The target is a YhcH/YjgK/YiaL family protein from Metamycoplasmataceae.

Target sequence: MIYDKLENISRYQNLNKNFDKAIKWLSNLDLNHLPEGVFEIDGKKVYGFHVDVEGYDDLNKQYEVHQVYADLHIVVDEREKFYYLYESELTHKKNDYSQKNDVQLFELPNERNLLAPIKHEFLLFLPKEGHVPKYISSRDKFKKFVLKIQW

Starting minibinder sequence: NAIVEALFGEFGSMKELLDFLRNPHKAAILFFFFKENPGSIDLFIARVESEDSPYVPKVVAELRKIKKAIEAN

The predicted pose of the binder on its target:
Amino acid sequence: MIYDKLENISRYQNLNKNFDKAIKWLSNLDLNHLPEGVFEIDGKKVYGFHVDVEGYDDLNKQYEVHQVYADLHIVVDEREKFYYLYESELTHKKNDYSQKNDVQLFELPNERNLLAPIKHEFLLFLPKEGHVPKYISSRDKFKKFVLKIQW
Amino acid sequence: NAIVEALFGEFGSMKELLDFLRNPHKAAILFFFFKENPGSIDLFIARVESEDSPYVPKVVAELRKIKKAIEAN
Repeated sequence: MIYDKLENISRYQNLNKNFDKAIKWLSNLDLNHLPEGVFEIDGKKVYGFHVDVEGYDDLNKQYEVHQVYADLHIVVDEREKFYYLYESELTHKKNDYSQKNDVQLFELPNERNLLAPIKHEFLLFLPKEGHVPKYISSRDKFKKFVLKIQW
Repeated sequence: NAIVEALFGEFGSMKELLDFLRNPHKAAILFFFFKENPGSIDLFIARVESEDSPYVPKVVAELRKIKKAIEAN
């Protein structure tokens, strides 16, 4: 995973060609005029969404793992906290991997590696990395800005 | 339309479809599906509107957001 200020994202050029497309697109983005809904950067290779999602309270947190896409979370709500866990430490699967949805869900075995980012920071979670997004200690809806990068 | 009926059949209820549409990762699946099948979103909306469910107005609202996003791209 990578956690840094959005202003520093160019440090991570040349790791993946689709990530380079996302970095270039972000360099031209006005952070005060984010696109709404689902949008494309390069078809299914690089796309994103800026939408309301339901938050996690303390009881419904769960780990997500993707196989195809990296998640680039650009923080717009400072209530949001994230957990990170190595794939090898994810033990209590809630379902089988869904190829259609590119996701497998796990119960929360531990709460170590908590991250509490601020606005204009980003978190990149690669395929096979366990992460918990959307933790605001409430089931309230809140806005998220996420790019999906085929890795 | 066979494509529209096949998609409609993936959902056991209007509540299930609404929950699917409210997940942005899953809504993106439908965005690409409808973009690759021009005109199918209007037929799918009409098929949803024929259902007798209190969830229909909310499902249609989510589908219209997807339609608007397709038209903007």

All structures and binding outcomes here are computational estimates, and none has been measured.

## Variant 1: L7→V

The L7→V variant is compared with the starting design, which serves as the template until a variant outranks it. Its predicted binding is about equivalent. Position 7 lies in the binder's first helix, where neither leucine nor the smaller, beta-branched valine keeps a steady contact with the target. With nothing evident gained or lost at the interface, the template keeps L7.

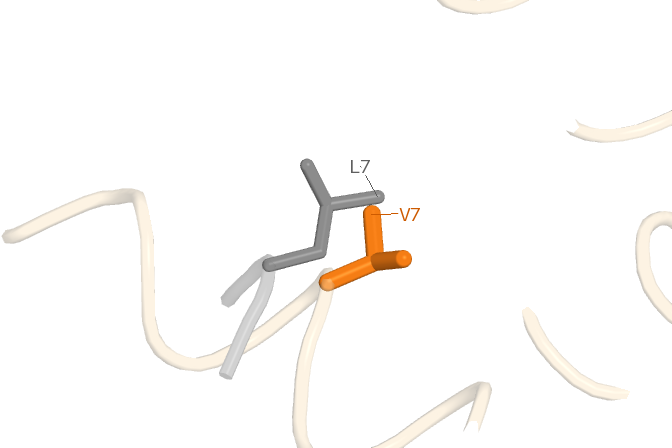
L7→V, with the old side chain gray and the new one orange; target residues, blue in the close-ups, are too distant to be drawn here. In every panel, a dashed line is a polar contact in that particular model; the text follows the consensus of the predictions, so the two can differ.

## Variant 2: R22→W

Predicted binding of the target after R22→W remains comparable. R22, in binder helix 2, sits near another positive charge, the target's K141. Tryptophan removes that pairing but finds no lasting contact of its own. The repulsion probably costs little, as is common when long, flexible side chains can turn toward water. R22 stays.

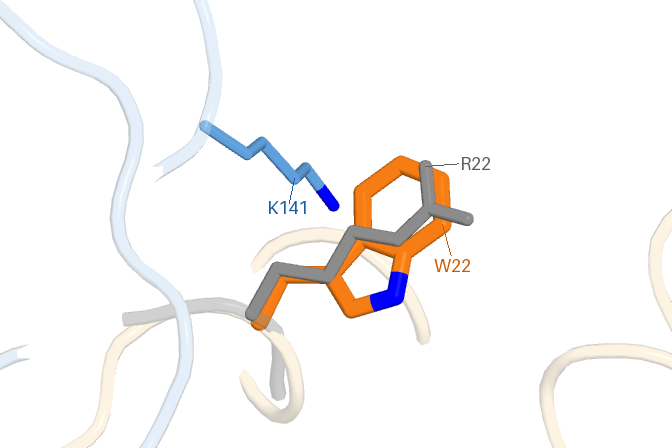
R22→W, shown with target residue K141.

## Variant 3: F32→I

The computed binding outcome for F32→I, relative to the template, is a loss. F32, in binder helix 3, rests against the target's E40, G43, K44 and Y47. The isoleucine variant cannot be placed reliably, so its contacts are unknown. Both side chains are hydrophobic, which suggests that the reach and flat shape of the ring also matter. F32 is kept.

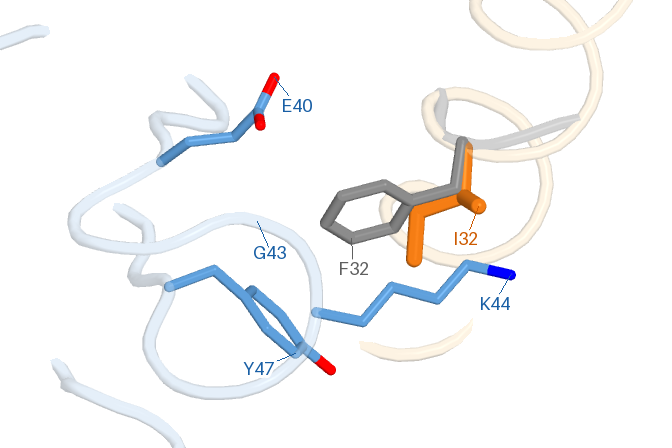
F32→I, overlaid on the template's pose, with target residues E40, G43, K44 and Y47.

## Variant 4: A28→G

Built into the template, A28→G is predicted to loosen binding. The methyl group of A28, one turn before F32 on helix 3, nestles against the target's V38 and Y47. Glycine has no side chain and tends to destabilize helices. Either effect could explain the loss, and the variant's position on the target is too uncertain to separate them. Alanine remains.

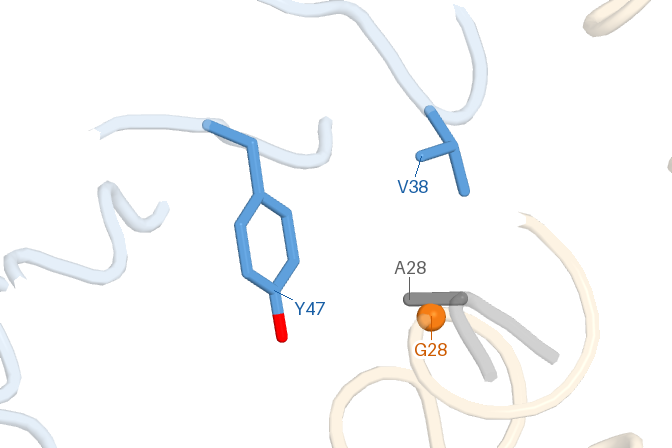
A28→G, shown with target residues V38 and Y47.

## Variant 5: F31→K

Weighed against the template, the F31→K variant is judged worse in predicted binding. F31, also in helix 3, lies across the target's V38 and E40. Lysine could in principle pair with that glutamate, but no dependable arrangement of the complex emerges. The ring's broad nonpolar surface seems more useful here than a complementary charge, and the template keeps it.

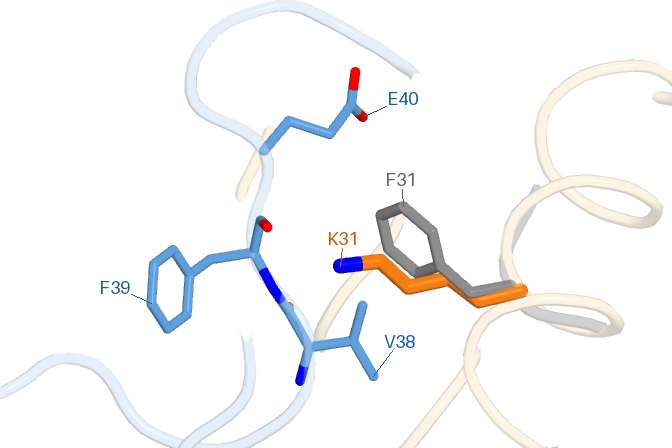
F31→K, overlaid on the template's pose, with target residues V38, F39 and E40.

## Variant 6: F20→Y

Modelled binding of the target after F20→Y improves. This helix 2 position leans on the target's K100 with either ring, so the contacts do not explain the gain. Tyrosine preserves the aromatic surface and adds a hydroxyl, which may suit the polar target loop containing K100 and N101. Y20 becomes part of the template.

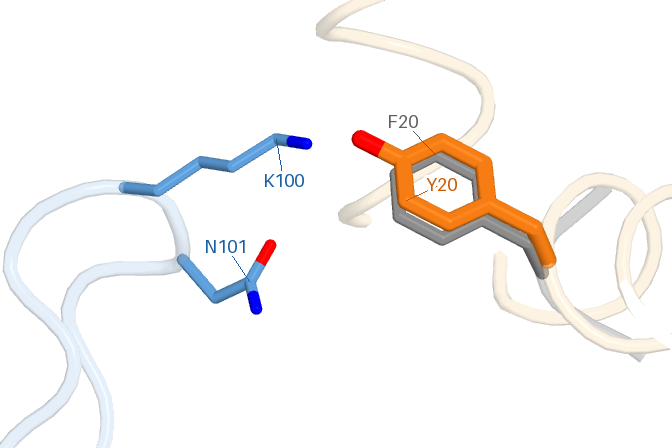
F20→Y, shown with target residues K100 and N101.

## Variant 7: A28→E

For A28→E, with the updated template as the point of comparison, the predicted outcome is a large loss. Alanine fits against the target's V38 and Y47, whereas the glutamate variant has no trustworthy placement. A longer, charged side chain would plausibly crowd this spot and pay heavily for shedding its surrounding water. The replacement is dropped.

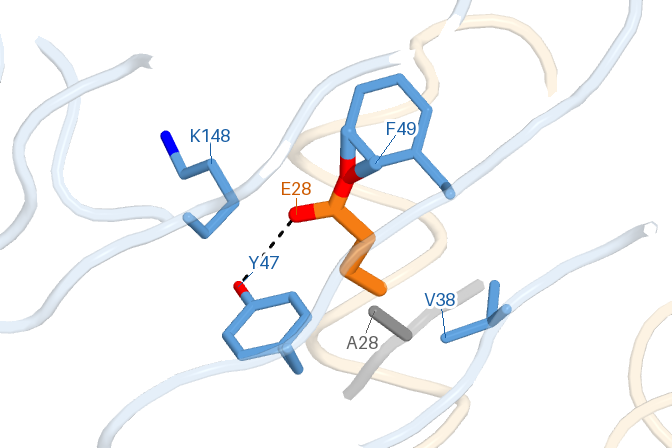
A28→E, shown with target residues V38, Y47, F49 and K148.

## Variant 8: A28→P

Introduced into the template, A28→P weakens predicted binding. Whether proline keeps alanine's contacts with target V38 and Y47 is unclear, because the complex is not modelled with confidence. Proline is compact, but it lacks the backbone NH used in helical hydrogen bonds and may distort helix 3 where it meets the target. A28 stays.

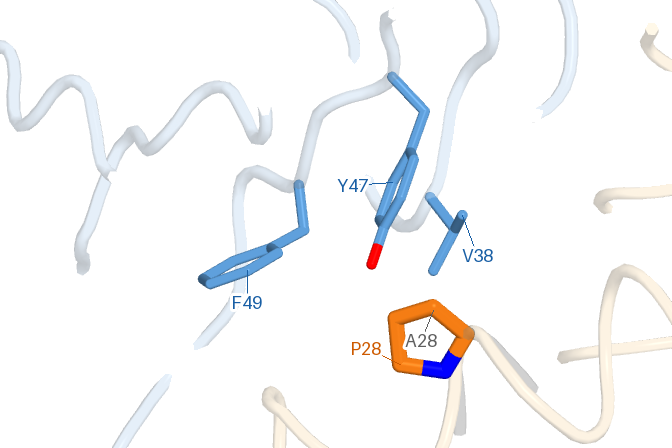
A28→P, shown with target residues V38, Y47 and F49.

## Variant 9: F32→R

The F32→R variant is set against the template, and its computed binding is far worse. No reliable structure shows what becomes of the packing against target E40, G43, K44 and Y47. Although E40 offers arginine an opposite charge, K44 offers a like one. Charged residues also have nonpolar carbon stems, and these, together with Y47, probably suit a neutral ring better. F32 is retained.

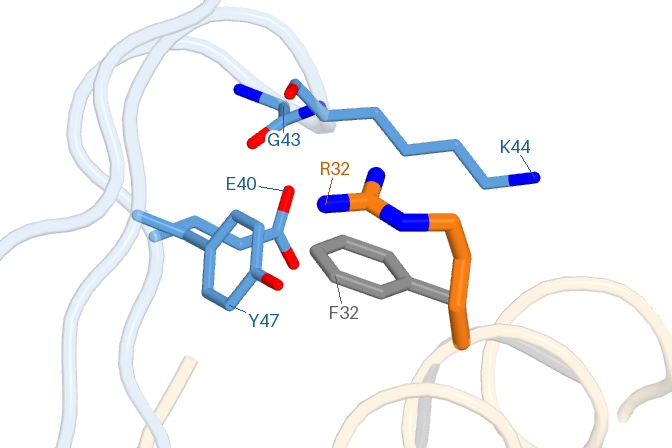
F32→R, overlaid on the template's pose, with target residues E40, G43, K44 and Y47.

## Variant 10: A69→S

After A69→S, binding of the target is predicted to improve. A69, in binder helix 5, only grazes the target's V38. Serine settles against that residue and forms a hydrogen bond to its backbone. The gain likely comes from reaching a main-chain partner on the target strand while adding very little bulk. S69 joins Y20 in the template.

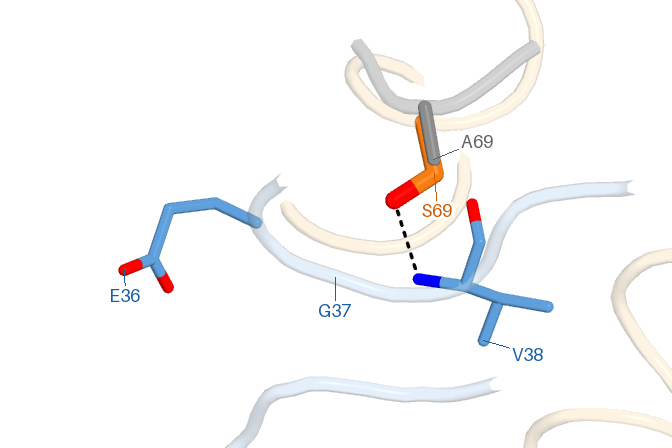
A69→S, shown with target residues E36, G37 and V38.

## Variant 11: F32→Y

The expected binding outcome for F32→Y, compared with the template, is a large loss. Tyrosine adds only a hydroxyl to the ring that meets target E40, G43, K44 and Y47, yet the variant finds no convincing position on the target. The ring's tip may have neither room nor a partner for that group. The same replacement helps at binder position 20, so its value depends on the surroundings. F32 stays.

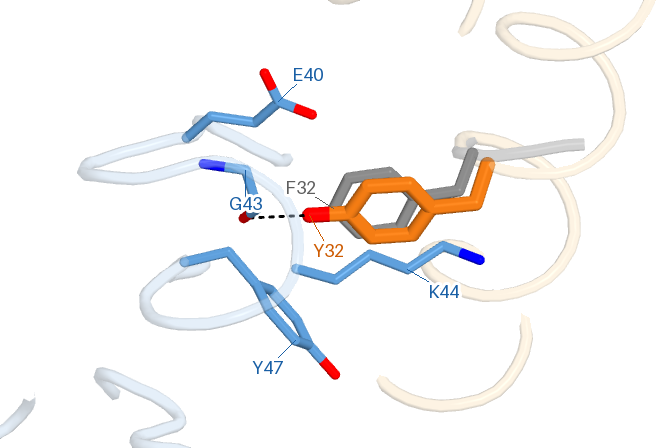
F32→Y, shown with target residues E40, G43, K44 and Y47.

## Variant 12: S69→N

Placed in the template, S69→N loosens modelled binding. Serine's packing and backbone hydrogen bond at target V38 give way to a bond with the backbone of target E36 and contact with G37. The longer asparagine thus moves the interaction from the strand to the adjoining loop. Where a hydrogen bond lands, and what packing comes with it, appears to matter. S69 is kept.

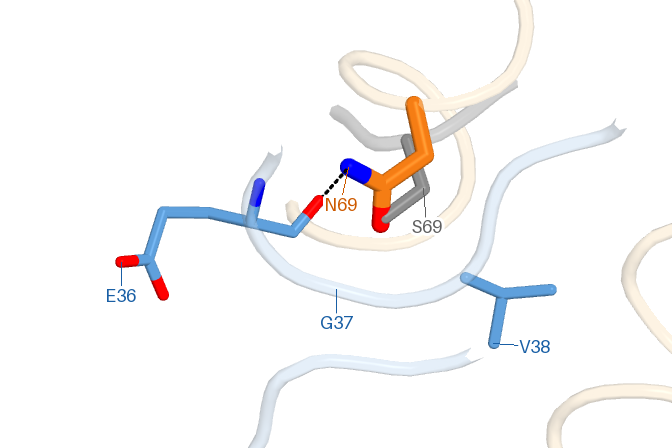
S69→N, shown with target residues E36, G37 and V38.

## Variant 13: K26→Y

Assessed against the template, the K26→Y variant is predicted to bind better. K26, early in helix 3, touches the target's N101. Tyrosine maintains that contact and also reaches target V103. A rigid ring offers valine a broader nonpolar face than flexible lysine does, which probably accounts for the gain. Y26 is carried forward with Y20 and S69.

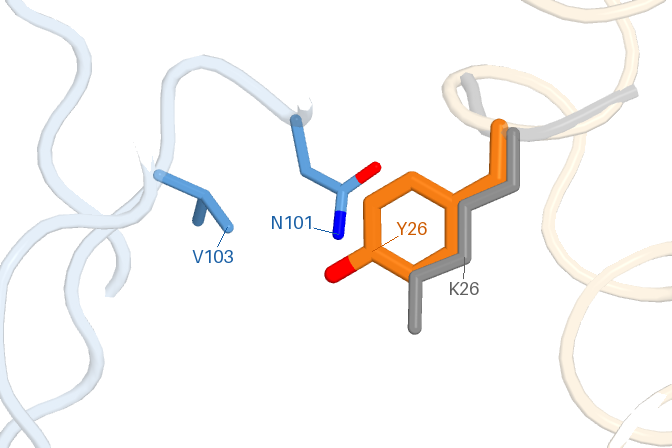
K26→Y, shown with target residues N101 and V103.

## Variant 14: H25→D

Computed binding of the target after H25→D improves. In the template, H25 of helix 3 lies against the target's F49 and K148 and hydrogen-bonds to the lysine. Aspartate gives up the packing and forms a salt bridge with K148, while coming close to the target's acidic E64 and D71. The attraction apparently outweighs both the lost packing and the nearby like charges. D25 enters the template.

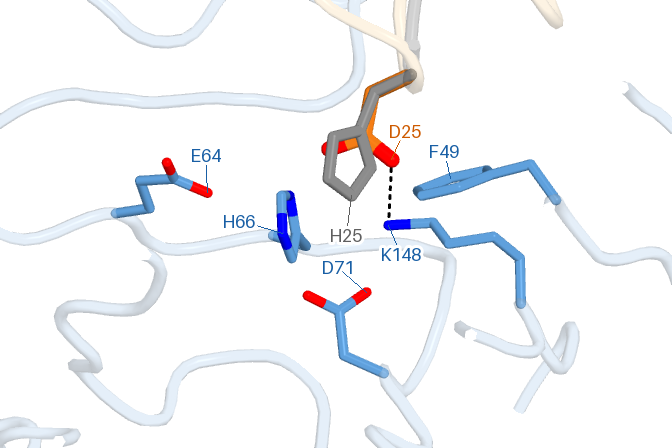
H25→D, shown with target residues F49, E64, H66, D71 and K148.

## Variant 15: F31→A

With this new template as the reference, the predicted outcome for F31→A is a large loss. Alanine removes the whole ring that covers target V38 and E40, and the binder's placement becomes uncertain. Since alanine is well suited to helices, lost packing is a likelier cause than a disrupted helix. F31 remains.

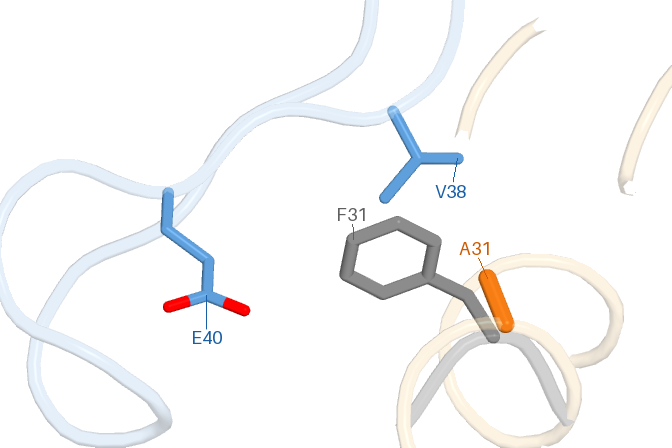
F31→A, shown with target residues V38 and E40.

## Variant 16: F32→M

Engineered into the template, F32→M is expected to loosen binding. Methionine still meets the target's E40, K44 and Y47, but loses phenylalanine's contact with G43. Elsewhere, binder N73 gains a contact with target F39, without making up the difference. A flexible hydrophobic chain seems to imitate the ring only in part, and the template is unchanged.

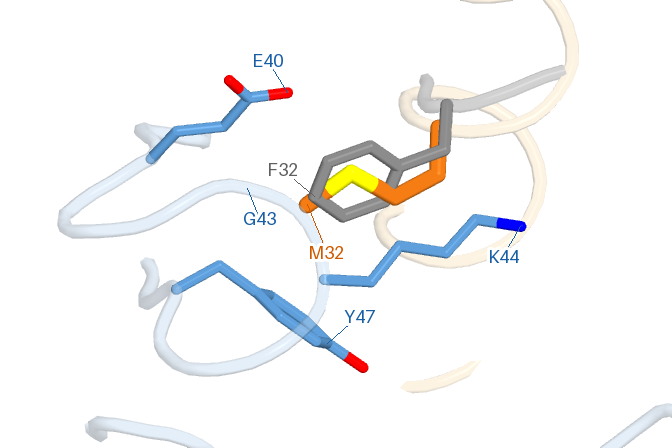
F32→M, shown with target residues E40, G43, K44 and Y47.

## Variant 17: F32→Q

The F32→Q variant is compared with the template, and its modelled binding is far worse. Glutamine hydrogen-bonds to target E40 and still touches K44, but no longer packs against G43 or Y47. Binder N73 again picks up target F39. A new hydrogen bond appears to be poor compensation for nonpolar packing here, especially as the similarly sized methionine fares less badly. F32 stays.

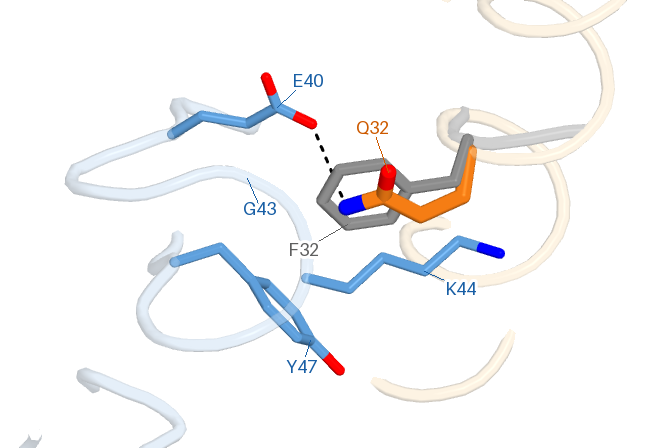
F32→Q, shown with target residues E40, G43, K44 and Y47.

## Variant 18: D25→L

Predicted binding of the target after D25→L deteriorates sharply. Leucine removes the like-charge pairing with target E64 and D71, but also the salt bridge to K148. In exchange it merely brushes the target's Y47, F49, H66, N101, V103 and K148. Histidine and aspartate both give K148 a polar partner, and leaving it without one is a plausible reason for the loss. D25 is retained.

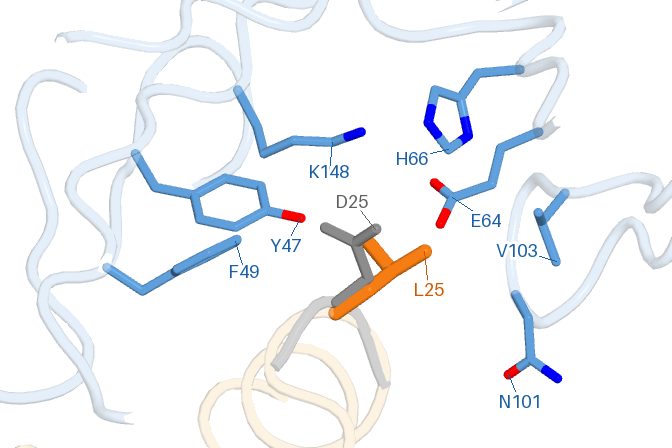
D25→L, shown with target residues Y47, F49, E64, H66, N101, V103 and K148.

## Variant 19: F31→L

The computed binding outcome for F31→L, relative to the template, is a large loss. Leucine keeps the contact with target V38 but not the one with E40. Elsewhere, binder S69 stops packing against V38, binder N73 loses its hydrogen bond to the V38 backbone, and binder R22 no longer lies near target K141. These scattered changes suggest that the F31 ring helps seat the binder as a whole. The template keeps F31.

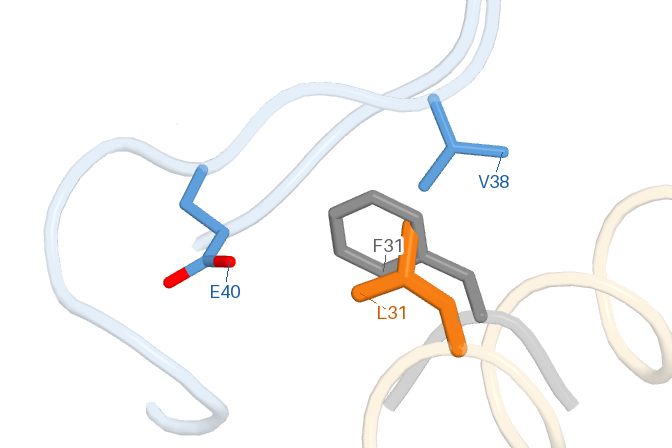
F31→L, shown with target residues V38 and E40.

## The resulting design

The best design of the series carries F20→Y + H25→D + K26→Y + A69→S. Its predicted binding is far better than that of the starting design, and its interface is modelled with confidence.

Final sequence: NAIVEALFGEFGSMKELLDYLRNPDYAAILFFFFKENPGSIDLFIARVESEDSPYVPKVVAELRKIKKSIEAN

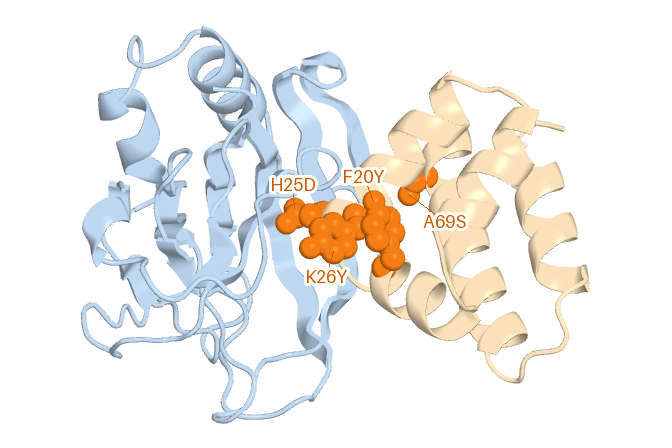
The whole final complex, with the target pale blue, the binder pale orange and the side chains that differ from the start as orange spheres.

## What this target wants from a binder

The predictions favor a closely fitted nonpolar face on binder helix 3, laid against the target strands that carry V38, E40 and Y47. Phenylalanine is preferred at binder positions 31 and 32, where even other hydrophobic side chains fall short, and alanine is preferred at 28.

Around that core, the models favor aspartate at binder position 25 to pair with target K148, tyrosine at 26 to span target N101 and V103, and a small serine at 69 to reach the backbone of target V38. Tyrosine is also favored at 20, and in the final complex it touches and hydrogen-bonds to target N101.

Other contacts in that complex are untested by replacement. Binder P24 rests on target F49, V51 and V53, binder I29 meets target N101, and binder N73 bonds to the target backbone at V38 and E40. The binder's E10, K35 and E36 form salt bridges with the target's K100, E40 and K44, respectively.

The predictions argue most strongly against arginine, glutamine or tyrosine at binder position 32, alanine or leucine at 31, glutamate at 28 and leucine at 25. They also disfavor isoleucine or methionine at 32, lysine at 31, glycine or proline at 28 and asparagine at 69. Overall, they favor preserving the binder's A28, F31 and F32 and matching the side chains around them to specific partners on the target.